# Designing a minibinder against a Bacillales terminase

This site on a Bacillales terminase mixes exposed methionines and isoleucines with acidic and basic side chains, spread over helices and short strands. A binder has to cover the greasy patches without stranding the charges beside them. The starting design has 66 residues and presents two helices to the site.

Target sequence: MEKTNFEKLKIQLLSRIDTDDLLEVKKVNDLIRLHELDAECDTVIDRDGISITIENGKQKFIKSHPSMNEKMKINAQKIALEKSIKFKLKATPAPASTSVEDKQKRGSLI

Starting binder: GEEEEDDILDIYYNRLLQAFEGVFVALAREGDENDEANNQAMQQYWKAYRRAKREFLRALREEEED

A model of the two together, with the target as the first chain:
């Protein structure tokens, strides 16, 4: 199920790049892999909880699940990769409160 | 009306990014150790992130079908 969703995301991303540029296609594939790894972290955290309890004698401490830190690293890589991808501009209507320039920034965030 | 329509996937993706930013800020602010109150706050951010992700993935599936 999650792989089917990421195939659809891949199709969406590929429609926004020049698919004759094989470097851009590779970047999209790499981005999809990062989304897959991110989803694996989500699965582990959903199963184990967002934190772990560490007992030291009679005291208990709560620490973030190690996969939360992994998600931070993955998210940073996703952002960097998204910024390196040369997305085509889509002709979409401006939102009610923002200008066309803001739409271009929103497009870059993808 | 006169409202312009954005790509619905971009809207949900931006909401997902904002929800995860809440998780990221909360984690960075609390560091490695949390008490129960900090854990409850982190849980709320995590729940919001997971909801936003389910909504994005649902929108991704529904966008295709018609």
């Amino acid at each position: 199920m999650e792989k089917t969703n990421f195939e659809k995301l891949k199709i969406q991303l590929l429609s926004r790049i020049d698919t004759d540029d094989l470097l851009e296609v590779k970047k999209v594939n790499d981005l999809i892999r990062l989304h897959e790894l991110d989803a694996e972290c989500d699965t582990v955290i959903d199963r184990d909880g967002i934190s772990i309890t560490i007992e030291n004698g009679k005291q208990k401490f709560i620490k973030s699940h190690p996969s939360m830190n992994e998600k931070m690293k993955i998210n940073a890589q996703k952002i960097a990769l998204e910024k390196s991808i040369k997305f085509k501009l889509k002709a979409t209507p401006a939102p009610a409160s923002t200008s066309v320039e803001d739409k271009q920034k929103r497009g870059s965030l993808i | 009306g006169e409202e312009e329509e954005d790509d619905i996937l971009d809207i949900y993706y931006n909401r997902l990014l904002q929800a995860f930013e809440g998780v990221f800020v909360a984690l960075a602010r609390e560091g490695d150790e949390n008490d129960e109150a900090n854990n409850q706050a982190m849980q709320q951010y995590w729940k919001a992130y997971r909801r936003a992700k389910r909504e994005f993935l649902r929108a991704l599936r529904e966008e295709e079908e018609d």

All structures and binding effects here are computed rather than measured, and may be mistaken. Each round alters the incumbent, the best design so far. Residues belong to the binder unless identified as the target's.

## The strand edge and the methionine patch

Round 1 combines N39H and E64P. N39 hydrogen-bonds to target S51 and rests on target I62, while E64 forms a salt bridge with target K8. Predicted binding is about the same, and the starting design stays. H39 keeps the hydrogen bond and leans on target I50. P64 makes no lasting contact, so that salt bridge may be dispensable.

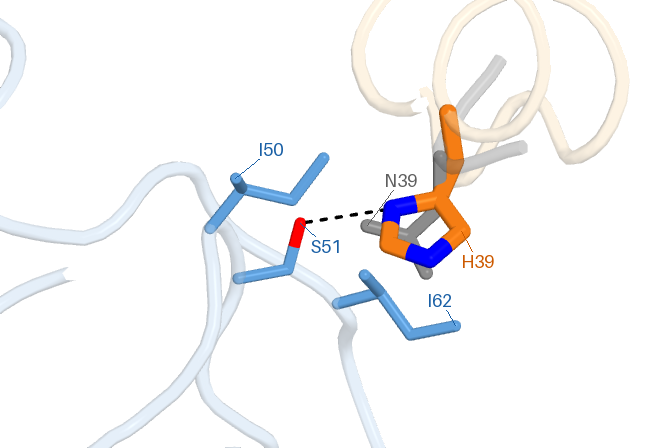
N39H beside target I50, S51 and I62, with the old side chain gray, the new one orange and target residues blue. Dashes in these pictures mark polar contacts in a single prediction; some don't hold up in repeat predictions, and the text doesn't count them.

In round 2, L27I changes a residue lying against target M68 and M72, and E64S replaces the partner of target K8. The model sees no real difference, so neither is kept. I27 covers the same methionines and S64 hydrogen-bonds to the lysine, which plausibly explains the tolerance.

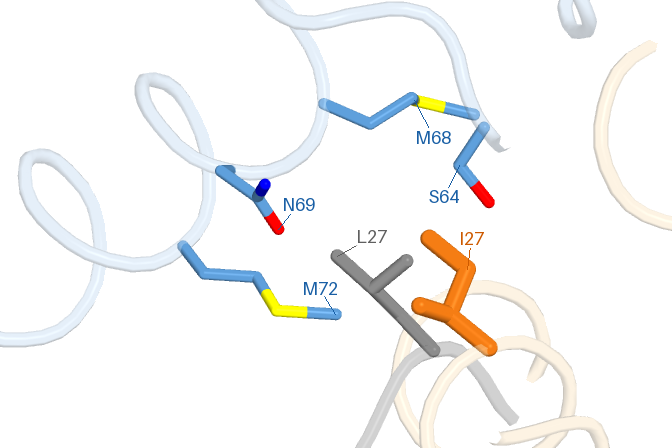
L27I with target S64, M68, N69 and M72.

## The N-terminal end and the aromatic contacts

Round 3 brings E4H, Y13W and L17I. Of the old residues, only Y13 has a steady contact, a hydrogen bond to target E82. The variant is predicted to bind worse. W13 lies against target H35 without that bond, H4 and I17 find no partners, and the salt bridge from D10 to target R16 disappears. The lost polar contacts are a likely cause, though no substitution is isolated.

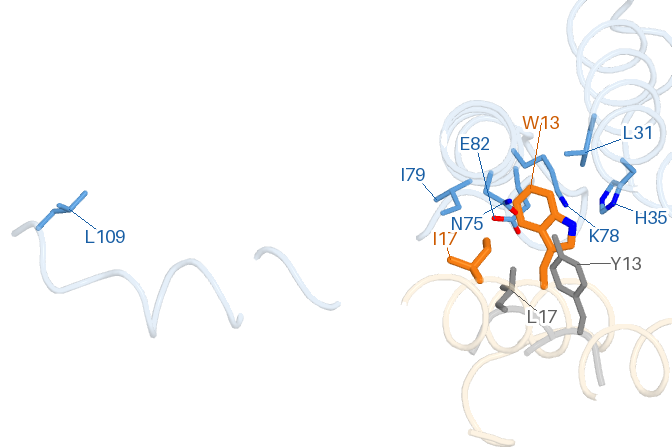
Y13W and L17I near target H35, K78, I79 and E82.

Round 4 tests E4F alone, at a loop position with no regular target contact. Binding is predicted to be essentially unchanged, and the incumbent stands. F4 finds nothing to rest against either.

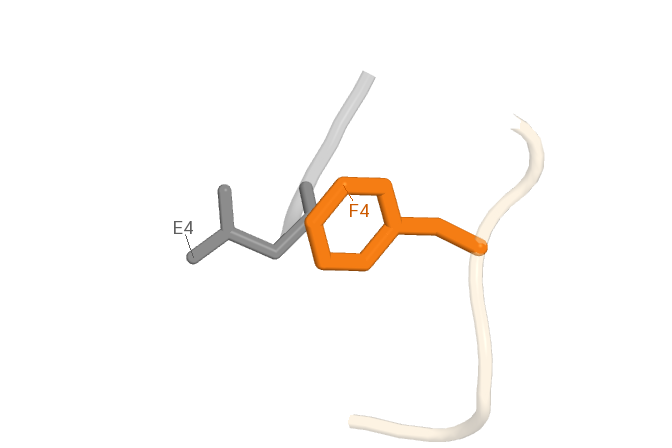
E4F, with the old binder laid onto the new pose and no target residue near enough to draw.

Round 5 makes Y13F, Q43E and R50Q. Y13 bonds to target E82, Q43 touches target I50, and R50 forms salt bridges with target D42 and D46. By the model, this design is less likely to bind. It has no reliable pose to inspect, but removing a hydroxyl and a positive charge while adding an acid may suit these target carboxylates poorly.

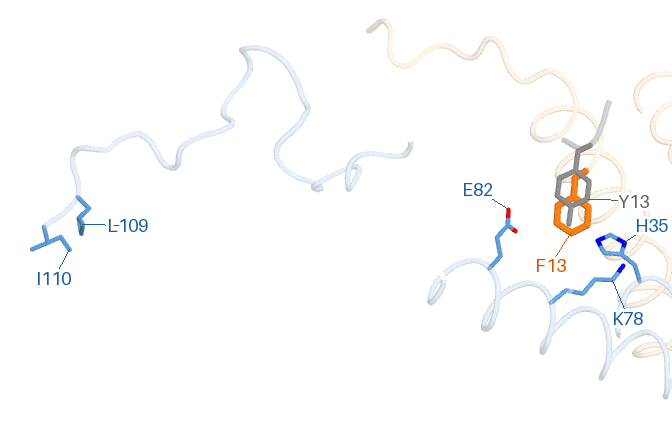
Y13F near target H35, K78 and E82.

## The central patch and its flanks

Round 6 joins G31Q, N39H and W46Y. G31 only grazes target S64, and N39 meets target S51 and I62. W46 lies among target D42, I45, I50, M68 and K71, hydrogen-bonding to target D46. The combination is predicted to bind better and becomes the incumbent.

Q31 now hydrogen-bonds to target N69, and H39 retains the bond to target S51. Y46 packs against target I45 and M68 and bonds to target D42, a sensible fit where nonpolar surface borders an acid. E30 and Q43 gain bonds to target S64 and S51 respectively, although R50 and K53 each give up a salt bridge. N39H brought no gain in round 1, which points toward the other substitutions without separating them.

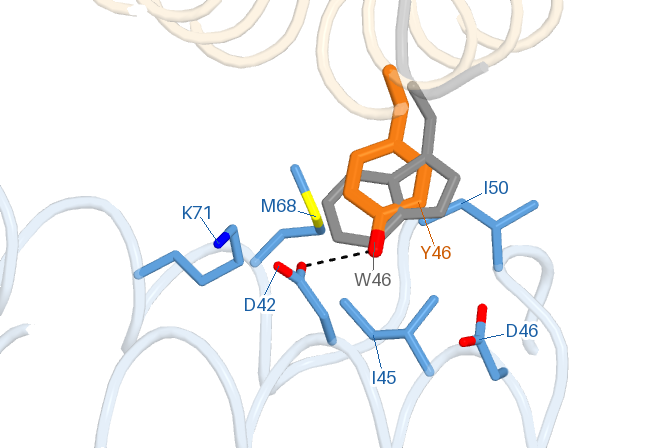
W46Y among target D42, I45, D46, I50, M68 and K71.

Round 7 applies E30D, L57K and E63D. E30 hydrogen-bonds to target S64, including its backbone, L57 rests on target N5, and E63 brushes target Q12. The result is predicted to bind far worse, and the model cannot place it confidently. The shorter D30 may not reach its partner, or K57 may be repelled by the target's N-terminal lysines.

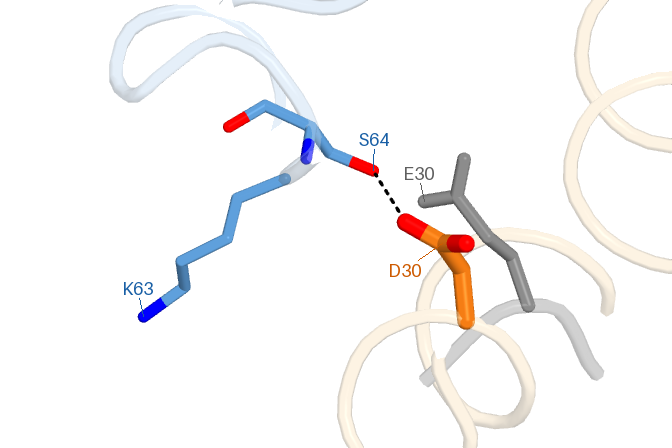
E30D beside target K63 and S64.

In round 8, D10I and E64L replace the salt-bridge partners of target R16 and K8, respectively. The model rates binding as less likely. I10 has no steady contact, L64 still lies against the lysine, and Y13 shifts its packing from target E82 to target I110. Since position 64 tolerated proline and serine, D10I is the likelier cause.

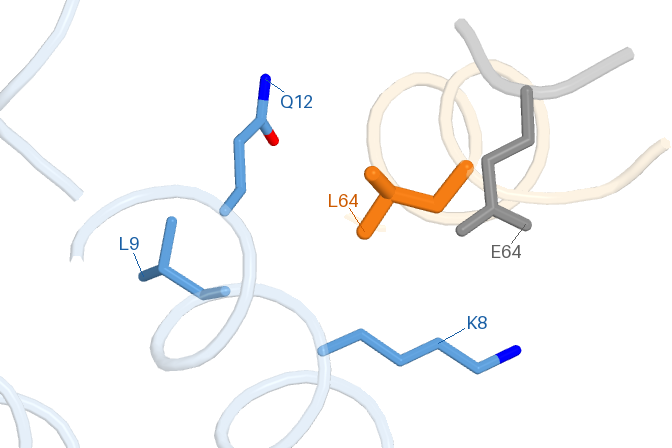
E64L near target K8, L9 and Q12.

Round 9 makes just H39S, where the histidine bonds to target S51 and packs against it and target I62. This is predicted to bind worse. S39 scarcely reaches the target serine. Asparagine and histidine both span that gap, so the position apparently needs a polar side chain of sufficient length.

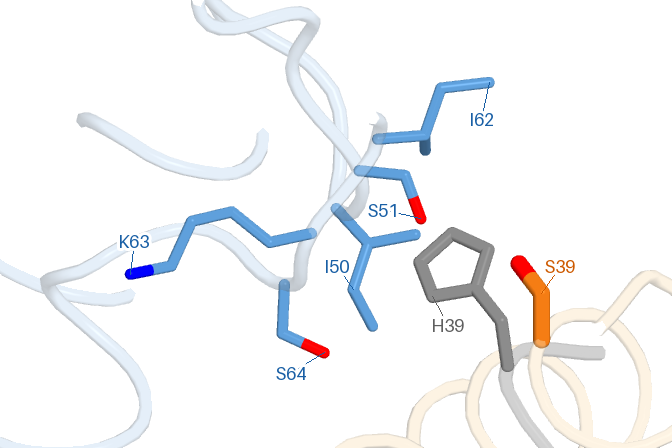
H39S facing target I50, S51 and I62.

Round 10 combines L27V, Y49K and L60E. L27 covers target M68 and M72, Y49 hydrogen-bonds to target D38, D42 and K71, and L60 packs against target K8 and L9. Binding becomes far less likely by the model, with no trustworthy pose. Each substitution could plausibly contribute: valine offers less surface, lysine faces another lysine, and glutamate puts charge on a nonpolar contact.

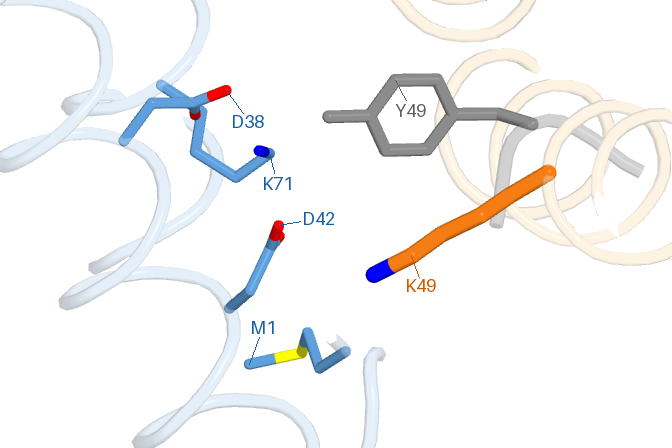
Y49K near target D38, D42 and K71.

## The target's first helix and the binder's helix 1

Round 11 introduces L57D, at the leucine resting on target N5. The design is predicted to bind better and takes over as incumbent. D57 still touches that asparagine and L60 now joins it, while Y49 loses its bond to target D38 and K53 its salt bridge to target D42. These contacts do not clearly explain the gain. An acid may suit the polar, lysine-bearing surroundings, which would also fit the result with L57K.

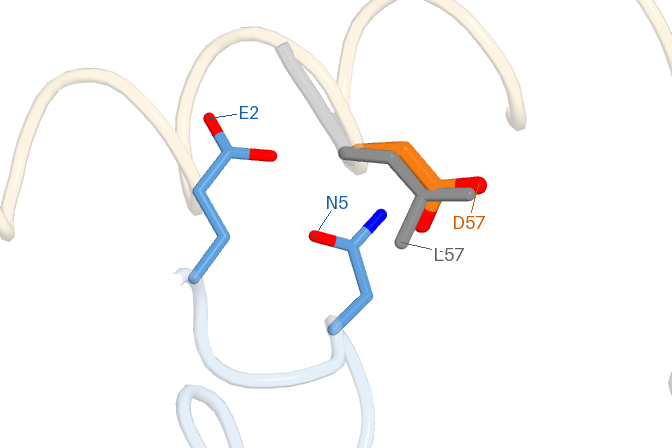
L57D beside target E2 and N5.

Round 12 tries E3I, at a loop residue with no lasting target contact. The prediction is for worse binding. I3 is also unengaged, while K53 settles against target A39 and D42, and L60 trades target N5 and K8 for target F6. The substitution has no contact that accounts for this shift.

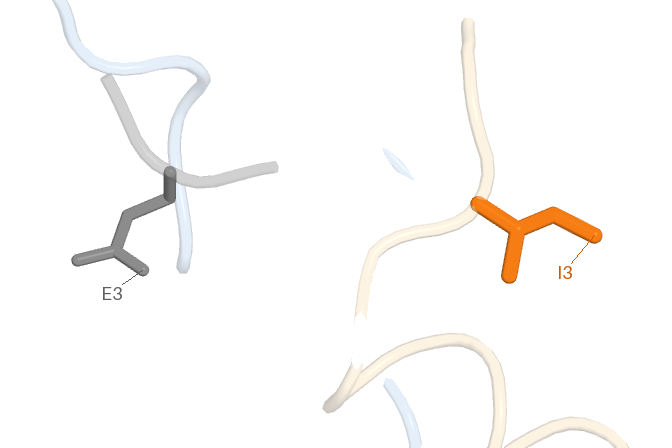
E3I, with the old binder laid onto the new pose and no target residue within drawing range.

Round 13 pairs L17R with F24Q. L17 has no steady partner, and F24 lies on target M72. The pair makes binding more likely by the model, and both substitutions are carried forward. R17 forms a salt bridge with target E82, and Q24 keeps the methionine contact. The new charge pair is an attractive explanation, but neither substitution is tested alone.

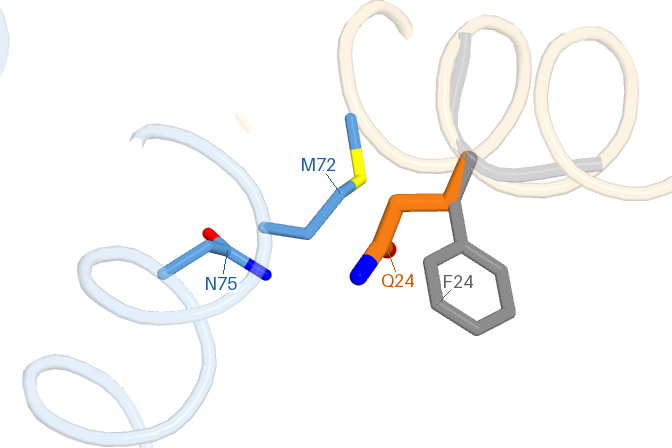
F24Q next to target M72 and N75.

## The rim of the interface

Round 14 makes K53F and R61A. K53 by now lacks a regular contact, and R61 only skims target N5 and K8. Predicted binding holds level, leaving the incumbent in place. F53 packs against target T4 and F6, and the A61 backbone bonds to target K8, but L60 loses that lysine. Gains and losses may cancel.

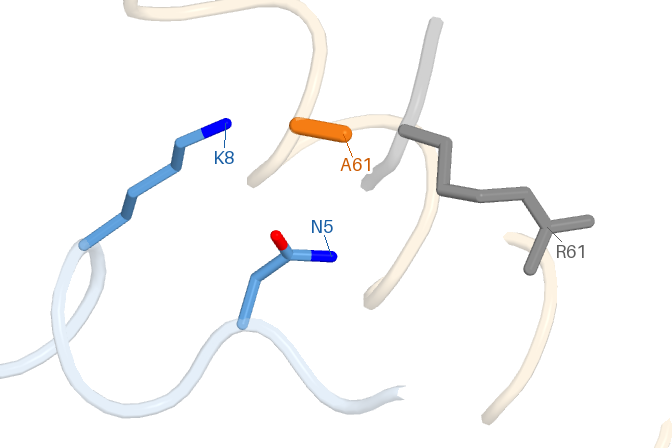
R61A near target N5 and K8.

Round 15 combines L27Y, at the contact with target M68 and M72, and N34G, in a loop that brushes target F61, I62 and K63. The variant is predicted to bind worse. Y27 keeps both methionines, reaches target S64 and hydrogen-bonds to target N69, while G34 makes no steady contact. However, Q31 loses its own bond to target N69, and E30 its bond to the backbone of target S64. The larger ring may crowd its neighbours.

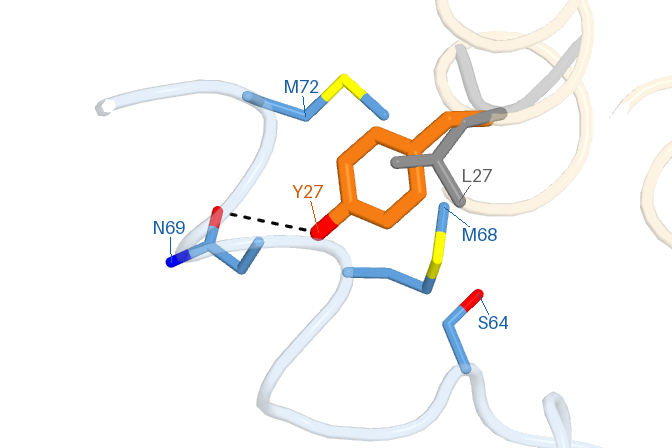
L27Y among target S64, M68, N69 and M72.

Round 16 tests Q24E and Q43G. Q24 touches target M72, while Q43 lies on target I50 and bonds to target S51. The model finds binding about as likely as before, and neither is adopted. E24 adds a hydrogen bond to target N75, but G43 hardly touches the target and Q31 loses its bond, perhaps an even trade.

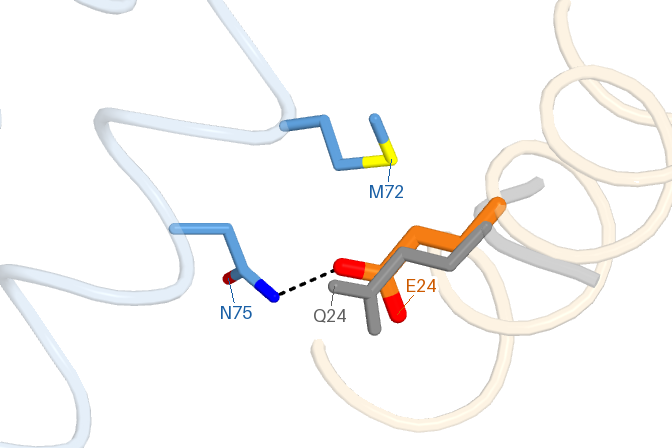
Q24E beside target M72 and N75.

Round 17 takes R61A by itself, removing a side chain that just grazes target N5 and K8. Predicted binding shows no appreciable change, and R61 stays. Alanine makes similarly faint contact, so the arginine seems to contribute little.

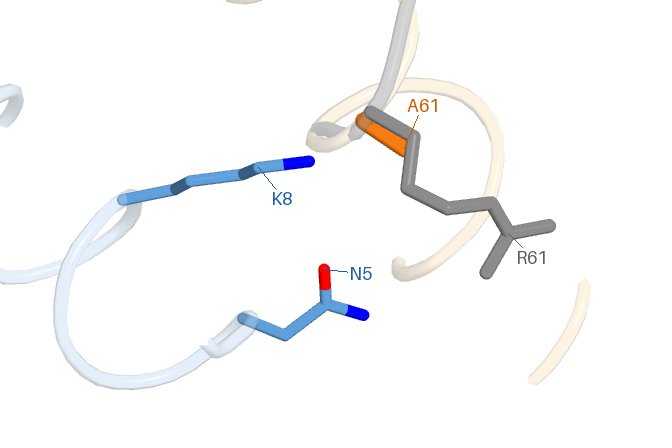
R61A with target N5 and K8.

Round 18 isolates N34G, at the loop's light contact with target F61, I62 and K63. This is neutral for predicted binding and is not kept. G34 has no lasting contact. Its neutrality suggests that L27Y caused the decline in round 15.

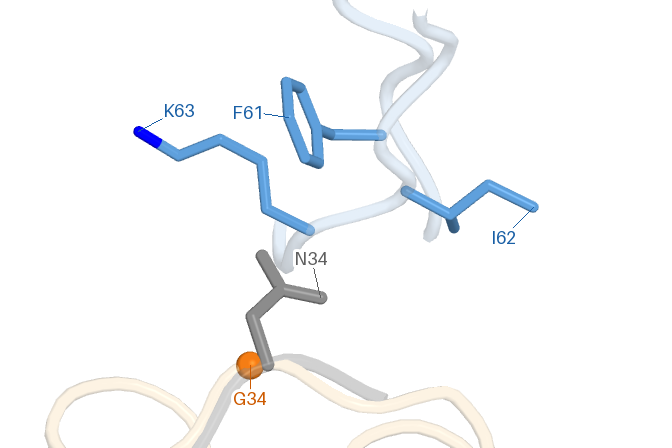
N34G near target F61, I62 and K63.

## The whole interface

The best design is the round 13 incumbent, carrying L17R, F24Q, G31Q, N39H, W46Y and L57D. It is predicted to bind far better than the start, with a confidently modelled interface.

Final binder: GEEEEDDILDIYYNRLRQAFEGVQVALAREQDENDEANHQAMQQYYKAYRRAKREFDRALREEEED

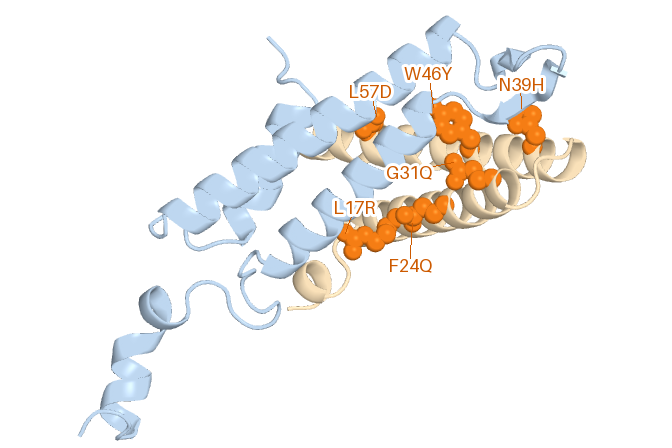
The final complex, with the target pale blue, the binder pale orange and side chains that differ from the start as orange spheres.

The predictions favor a compact nonpolar centre bordered by well-matched polar groups. F20 and a leucine or isoleucine at 27 cover the target's methionine patch, while position 24 accepts polar side chains. Y46 and Y49 combine ring packing with hydrogen bonds to target D42, and L60 covers target K8 and L9.

Around that centre, the favored design has acids at 7 and 10 for target R16, Y13 and R17 for target E82, and R50 for target D46. E30, Q31 and H39 are long enough to bond to target S64, N69 and S51, and aspartate is preferred to leucine at 57. Positions 4, 34 and 61 appear permissive.

The predictions argue against serine at 39, isoleucine at 3 and probably tyrosine at 27. On weaker evidence from combined substitutions, they also discourage removing the charges at 10 and 50, replacing the tyrosines at 13 and 49, shortening E30, or placing lysine at 57.